Designing a helical minibinder against TsaE

A site made mostly of loops, with charged side chains lying beside nonpolar ones and exposed backbone, poses a problem of mixed chemistry. A binder has to cover the nonpolar patches while supplying partners for the polar groups that it shields from water. The site considered here belonged to TsaE, a tRNA threonylcarbamoyladenosine biosynthesis protein from Lautropia dentalis, and the binder was an 84-residue miniprotein that faced it with two helices. All structures and effects on binding described here were computed, and none was measured.

Target sequence: MQHFHLADERQTGHWAEALAAALSTQDLGKQAFLITLRGDLGAGKTTLARALLRALGVKGRIKSPTYPLLESYNLPKFNIYHFDLYRFSSPDQWFDAGFDDIFAGAGLMLVEWPEQAEGALPGADLDLRLALTDDVEARQLEAHAHSAAGATCLTTLAKHLAAADAC

Starting binder: SSRDERYLRELEAVERIFEELIREMGEILRKLFIRIKKMEREGANERDIRTLKSMYLSVGPSQHDVMGLLNQLMDVLDAIEARL

Structure prediction before any mutation:
Amino acid sequence: MQHFHLADERQTGHWAEALAAALSTQDLGKQAFLITLRGDLGAGKTTLARALLRALGVKGRIKSPTYPLLESYNLPKFNIYHFDLYRFSSPDQWFDAGFDDIFAGAGLMLVEWPEQAEGALPGADLDLRLALTDDVEARQLEAHAHSAAGATCLTTLAKHLAAADAC
Amino acid sequence: SSRDERYLRELEAVERIFEELIREMGEILRKLFIRIKKMEREGANERDIRTLKSMYLSVGPSQHDVMGLLNQLMDVLDAIEARL
Repeated sequence: MQHFHLADERQTGHWAEALAAALSTQDLGKQAFLITLRGDLGAGKTTLARALLRALGVKGRIKSPTYPLLESYNLPKFNIYHFDLYRFSSPDQWFDAGFDDIFAGAGLMLVEWPEQAEGALPGADLDLRLALTDDVEARQLEAHAHSAAGATCLTTLAKHLAAADAC
Repeated sequence: SSRDERYLRELEAVERIFEELIREMGEILRKLFIRIKKMEREGANERDIRTLKSMYLSVGPSQHDVMGLLNQLMDVLDAIEARL
């Protein structure tokens, strides 16, 4: 587990860029990588998700998957599946929509509100927890790696952030 | 067409208003959360805390509804851009 202080939205963006760079060392065309985003309403999960999508090269308008639960992005080297499970309420919806097939495949799975589907989700490679602070603009982020791929990603990301601060 | 270019500009202005509204709703959520937690630590009146918690829990779903409306506007903007 590592702890990060994100002083404002710019720092959230820099953190997302470091994560995107760390993910570039994974073969997402052939493997799955699951990131879960946890935090209370207003904690910045969607802001972080959008920043990551941009950093990975998603172009155009990024639409929030509030009603369809899922937005997909097809990049040249891999696909990204952005879930927002805030409104998820039915395990049958999971199967009927084919979500289990997505998680069995390759690509980056980015899941907001994973607690809504704990019984259906596989274990995350990286679990990110955002918390509000007394500083209006700041966020605290805890990153928990639960796999070897997750641990490597987190180590690489932390090195990217340390190198950027030294400049 | 020139009409489609005008529609795009006008609807992009609406898109920016939606984005600002969503951002402001997020700010309400954050400020309510921080204040509720502080009041709980200080032992404030429990009815006041319950009212603020109810407000907090209502803004979240409302923000998600506004996000859904913005998605529909973005679909229209994408369609107009594709015709240009």

Each variant was made from the best design so far, called the incumbent, and was compared with it. Mutations were always in the binder, and they were carried forward only when the variant ranked better.

1. L77W put tryptophan in place of a helix 2 leucine that lay against the target's Arg61. The variant ranked worse than the starting design. It could not be placed on the target with confidence, so its contacts were unknown, although the bulky indole may have been hard to fit beside the arginine.

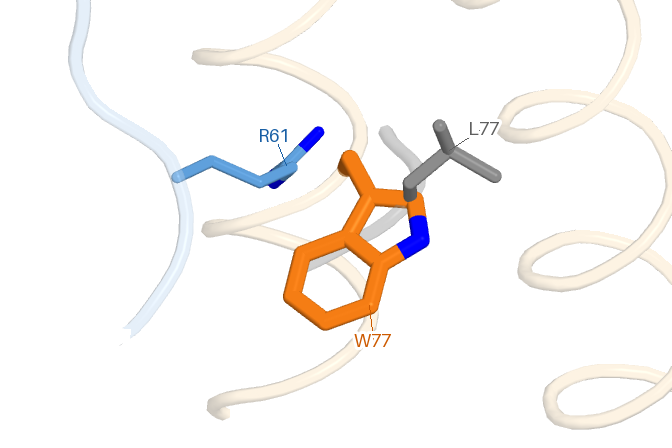
The L77W site, with the old side chain in gray, the new one in orange and the target's Arg61 in blue. Here and below, any dashes link polar atoms that lie close in one sampled model; a bond that most other predictions lack is treated as absent in the text.

2. L29M changed a helix 1 leucine that rested on Leu41 and Gly42 in a target loop. The mutation was predicted to weaken binding. No reliable bound structure emerged, but one possibility is that flexible, unbranched methionine supported the loop less well than a compact, branched side chain.

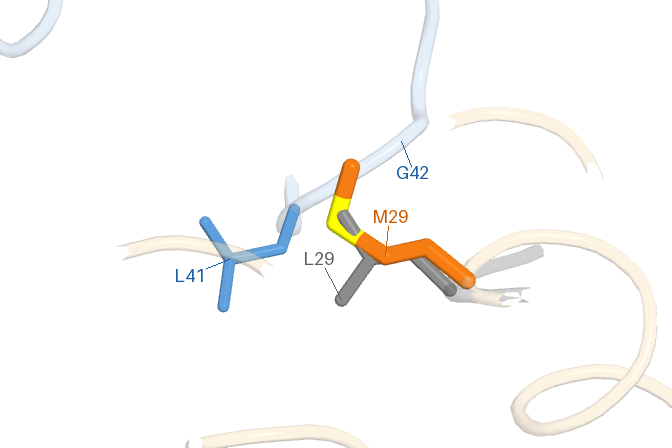
L29M beside the target's Leu41 and Gly42.

3. M67R/N71S altered neighbouring turns of helix 2. Met67 had touched the target's Ser64 and Thr66, while Asn71 had leaned on target Lys63 and hydrogen-bonded to the backbone of Ser64. The predicted effect was neutral, and neither mutation was kept. Arg67 met target Thr46 and Ser64, Ser71 retained only the backbone bond, and the binder's Asp65 gained a backbone hydrogen bond with target Tyr67. Gains and losses may have cancelled.

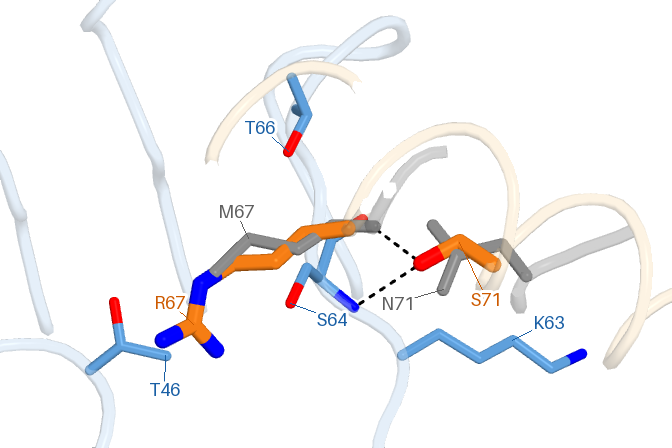
M67R/N71S with target residues Thr46, Lys63, Ser64 and Thr66.

4. G68Q added a side chain where a helix 2 glycine had only grazed the target's Thr66 and Tyr67. The variant ranked level with the incumbent. Gln68 hydrogen-bonded to Thr66 and lay against Tyr67, but these contacts perhaps only repaid the cost of desolvating and ordering a flexible amide.

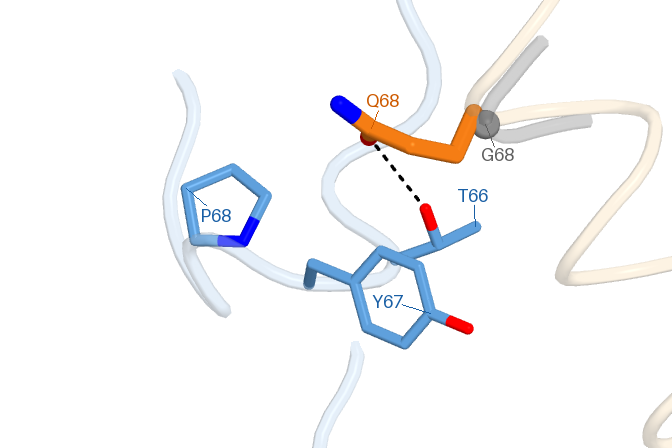
G68Q near Thr66, Tyr67 and Pro68 of the target.

5. L29I/L77S replaced both the leucine on the target's Leu41 and Gly42 and the leucine on its Arg61. Predicted binding was essentially unchanged. Ile29 kept contact with Gly42, and Ser77 hardly reached Arg61. The binder's Tyr56 lost target Leu41 and its Phe33 lost target Asp40, while binder Pro61, Met67 and Asn71 picked up target Leu41, Thr46 and Glu71, respectively. The interface seemed to have compensated by shifting.

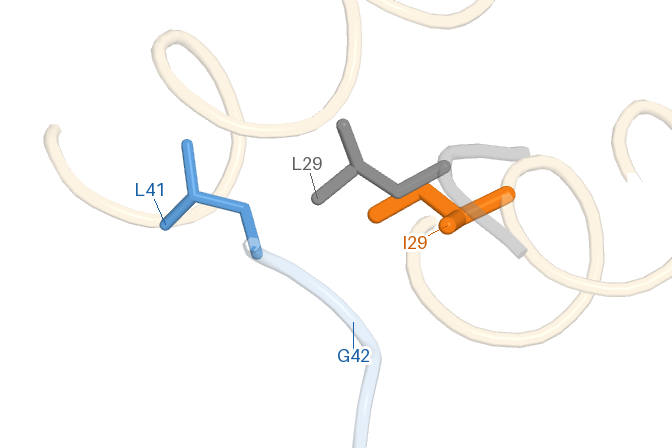
The L29I mutation next to the target's Leu41 and Gly42.

6. M74T shortened a helix 2 methionine that lay along the target's Arg61 and Lys63. The predicted effect was strongly negative, and no dependable binding geometry was obtained. Arginine and lysine have hydrocarbon stems that a long side chain can cover. Threonine probably lacked the reach, and its beta branch is also less suited to a helix.

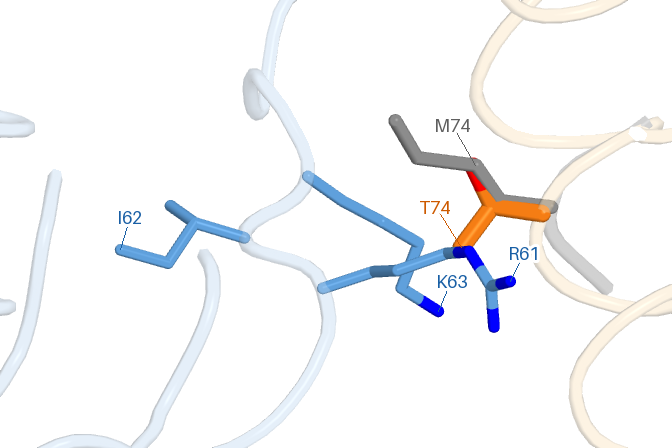
M74T with the target's Arg61, Ile62 and Lys63.

7. G26D introduced aspartate at a helix 1 glycine that had no consistent contact with the target. The variant ranked better and became the incumbent. Asp26 only brushed the target's Gly42 and Arg139, so direct contacts did not explain the gain. Attraction to the arginine at a distance, or a steadier helix once glycine was gone, may have contributed.

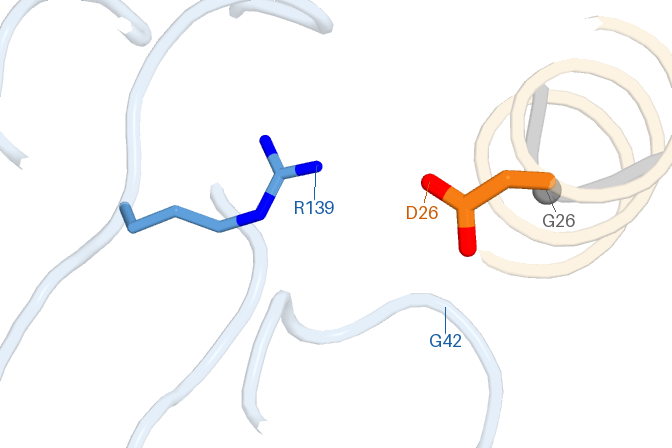
G26D near target residues Gly42 and Arg139.

8. L77Q, made with Asp26 now in place, exchanged the leucine on the target's Arg61 for a polar amide. It was predicted to weaken binding. Gln77 both touched and hydrogen-bonded to Arg61, but the binder's Glu12 lost its salt bridge to that arginine. Since tryptophan had also ranked worse and serine had been tolerated in a double mutant, side chains longer than leucine may have disturbed the arrangement around Arg61.

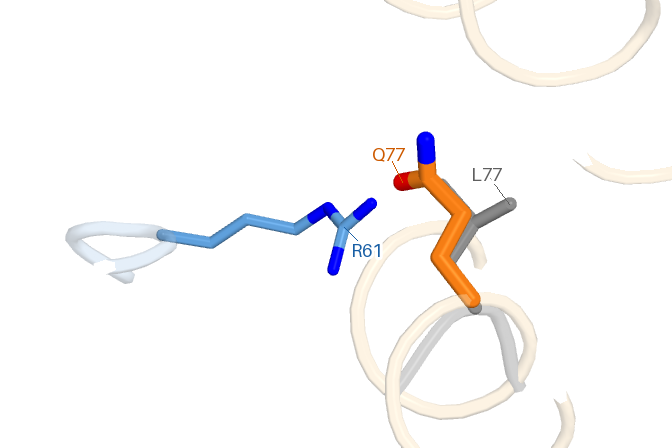
L77Q alongside the target's Arg61.

9. L8H changed a leucine early in helix 1 that made only glancing contact with the target's Arg61. The ranking stayed about the same. His8 was just as marginal, which suggested that this position lay too far out on the rim to matter much.

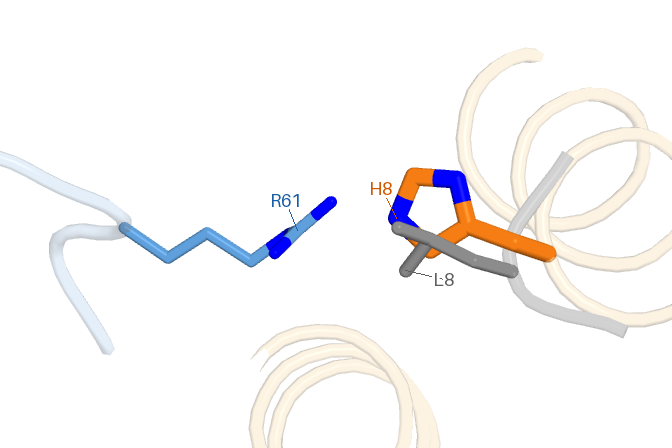
L8H and Arg61 of the target.

10. Y56L removed a helix 2 tyrosine that sat against the target's Leu41 and hydrogen-bonded to its backbone. This variant ranked far worse, and its position on the target was left uncertain. Leucine remains hydrophobic but has neither the hydroxyl nor the reach of tyrosine, so it presumably could not hold the loop in the same way.

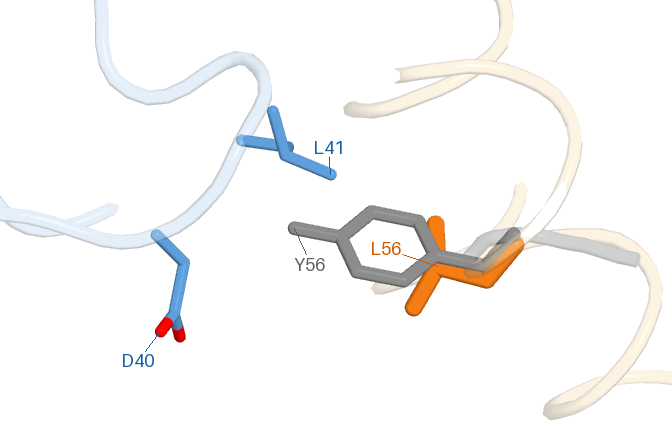
Y56L with the target's Asp40 and Leu41.

11. I34N/M74D made nonpolar positions on both helices polar. Ile34 had rested on the target's Val136, and Met74 on its Arg61 and Lys63. The pair was predicted to weaken binding greatly. Asn34 merely skimmed target Thr133, Asp134 and Val136, whereas Asp74 still touched both basic residues and added a salt bridge to Arg61. Lost nonpolar surface probably outweighed the new charge pair, though the blame could not be divided between the mutations.

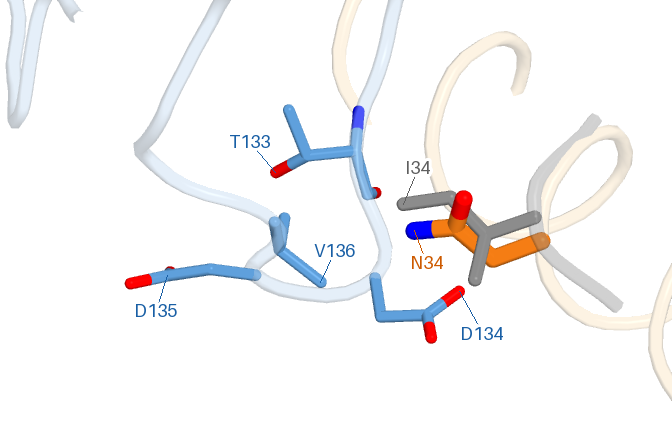
The I34N mutation beside target residues Thr133, Asp134, Asp135 and Val136.

12. H64R replaced a helix 2 histidine that nestled against the target's Thr66 and Tyr86 and hydrogen-bonded to Asp84 on a target strand. The predicted effect was neutral, so histidine stayed. Arg64 kept the packing and formed a salt bridge with Asp84. The added attraction may have been offset by the cost of partly burying a flexible, charged group.

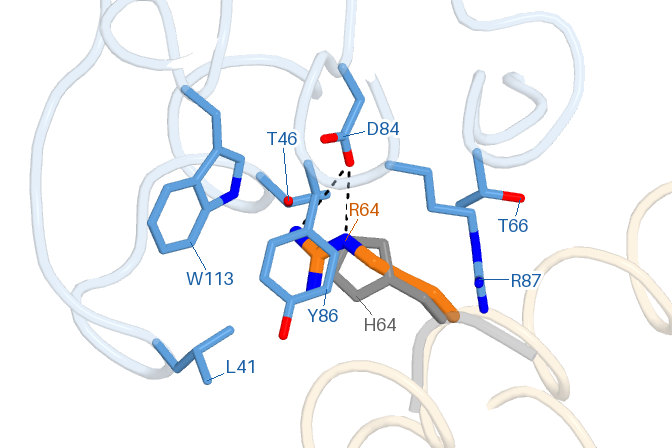
H64R among target residues including Thr66, Asp84, Tyr86, Arg87 and Trp113.

13. F33V cut back a helix 1 phenylalanine that spanned the target's Asp40 and Leu132. It ranked far below the incumbent. Val33 reached only Leu132, and a new salt bridge from binder Arg23 to target Glu9 did not make up the difference. The broad ring probably filled a space between the target loops that valine could not.

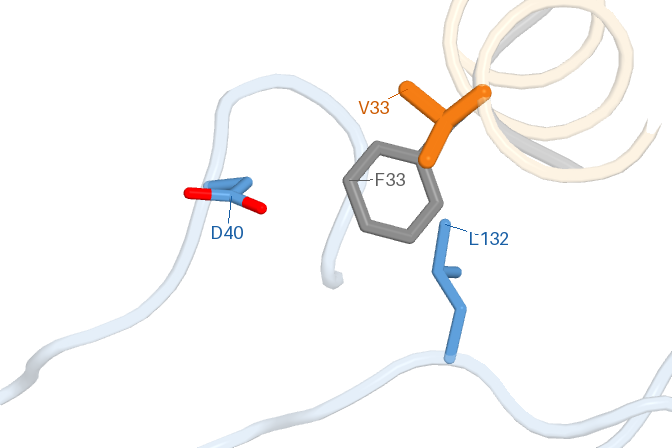
F33V with Asp40 and Leu132 of the target.

14. L29H/F33N put polar residues in place of the leucine on target Leu41 and Gly42 and the phenylalanine on target Asp40 and Leu132. A large negative effect was predicted. His29 touched only Leu41, and Asn33 had no lasting contact. The binder's Asp26 settled onto Gly42, but its Arg30 moved away from target Arg139 and lost its bond to the backbone of target Val136. Given F33V, removal of the ring may have been enough, leaving the role of His29 unclear.

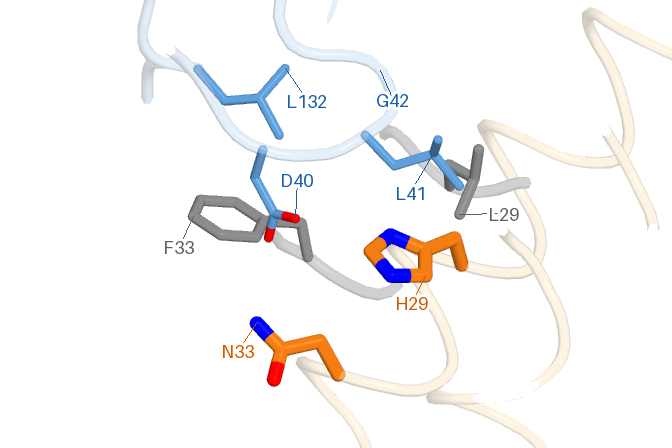
L29H/F33N with the target's Asp40, Leu41, Gly42 and Leu132.

15. H64Y substituted tyrosine for the histidine that touched target Thr66 and Tyr86 and bonded to target Asp84. The mutation was predicted to strengthen binding and joined G26D in the incumbent. Tyr64 preserved those interactions, pressed against Asp84 as well, and hydrogen-bonded to target Trp113, although binder Leu29 slipped off target Gly42. The larger rigid ring likely filled the space better while delivering its hydroxyl, which can both donate and accept hydrogen bonds, to suitable partners.

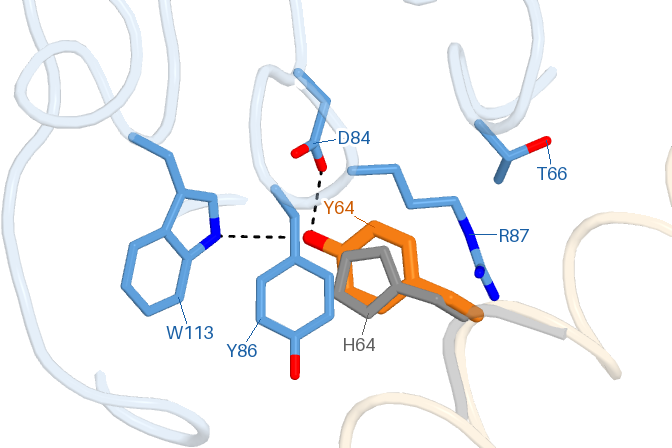
H64Y among the target's Thr66, Asp84, Tyr86, Arg87 and Trp113.

16. E12I exchanged a helix 1 glutamate, salt-bridged to the target's Arg61, for isoleucine. The variant ranked about equal to the incumbent and was not retained. Ile12 scarcely met the arginine. The bridge was perhaps dispensable because the binder's Glu15, Asp78 and Glu81 also paired with Arg61, which suggested that its loss alone had not accounted for the L77Q result.

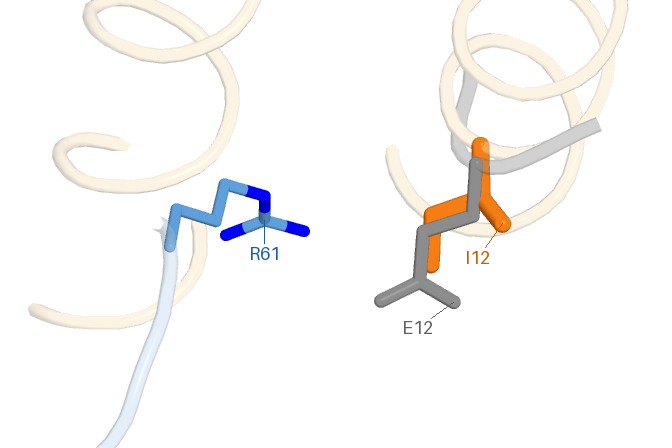
E12I next to target residue Arg61.

17. Y64Q replaced the tyrosine that lay against target Thr66, Asp84 and Tyr86 and hydrogen-bonded to Asp84 and Trp113. The predicted effect was negative, and tyrosine remained. Gln64 still touched Thr66 and Tyr86 and bonded to Asp84, and binder Leu29 regained target Gly42. Like histidine and arginine, however, glutamine lacked the Trp113 bond and the packing against Asp84, which pointed to these as the likely advantage of tyrosine.

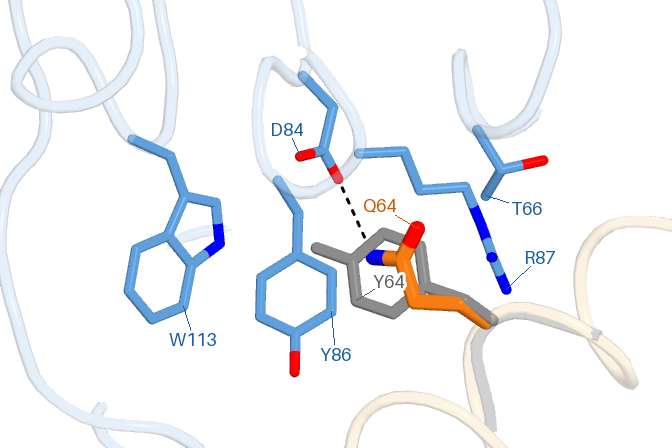
Y64Q with target residues Thr66, Asp84, Tyr86, Arg87 and Trp113.

18. K31R/P61A changed both helices. Lys31 had only grazed the target's Val136, while Pro61 had rested on target Tyr86 and made a backbone hydrogen bond to target Arg87. The variant ranked better, and both mutations were kept. Arg31 lay more fully against Val136, whereas Ala61 had little contact with Tyr86 or Arg87. The gain may have come from the arginine's packing or from alanine's greater preference for a helix, but neither mutation was tested alone.

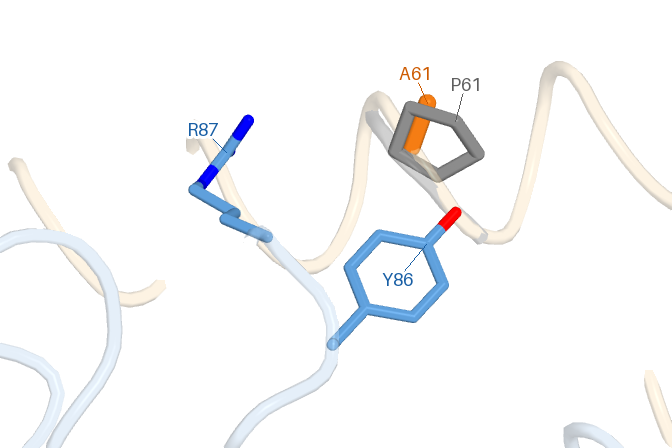
The P61A mutation near the target's Tyr86 and Arg87.

The best design overall carried G26D/K31R/P61A/H64Y. It ranked far better than the start, and its interface was predicted with confidence.

Final binder: SSRDERYLRELEAVERIFEELIREMDEILRRLFIRIKKMEREGANERDIRTLKSMYLSVGASQYDVMGLLNQLMDVLDAIEARL

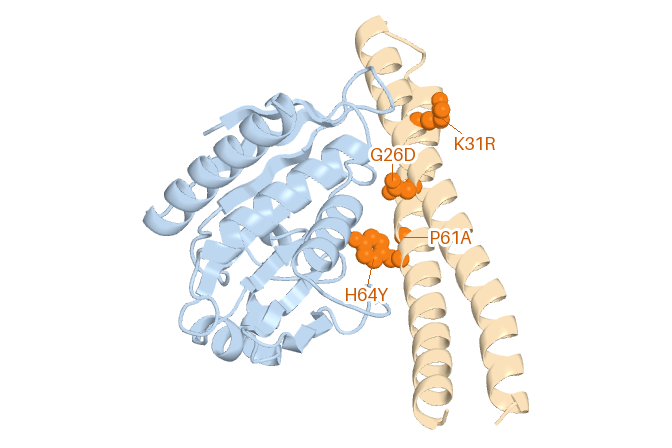
The whole final complex, with the target in pale blue, the binder in pale orange and the side chains that differ from the start as orange spheres.

Taken together, the predictions favored aromatic side chains at the binder's main anchors. Phe33 spanned target Asp40 and Leu132, Tyr56 held target Leu41 and its backbone, and Tyr64 reached target Asp84 and Trp113. They also favored a long nonpolar residue, Met74, across target Arg61 and Lys63, and a branched aliphatic one at binder position 29. Acidic binder residues surrounded that basic patch, though Glu12 could be spared. Aspartate was preferred to glycine at binder position 26, and Arg31 and Ala61 were favored as a pair. The binder's Arg30 on target Val136, and its salt bridges from Arg41 to target Asp134 and from Asp65 to target Arg87, also featured in the modelled interface but were never tested by mutation.

The changes to avoid, by these predictions, were shrinking the aromatic anchors, putting short polar residues at binder position 74, using methionine at 29, and extending position 77 beyond the length of leucine. An extra hydrogen bond or salt bridge was no guarantee of a better rank, and the predictions favored one most clearly when it came with closer packing.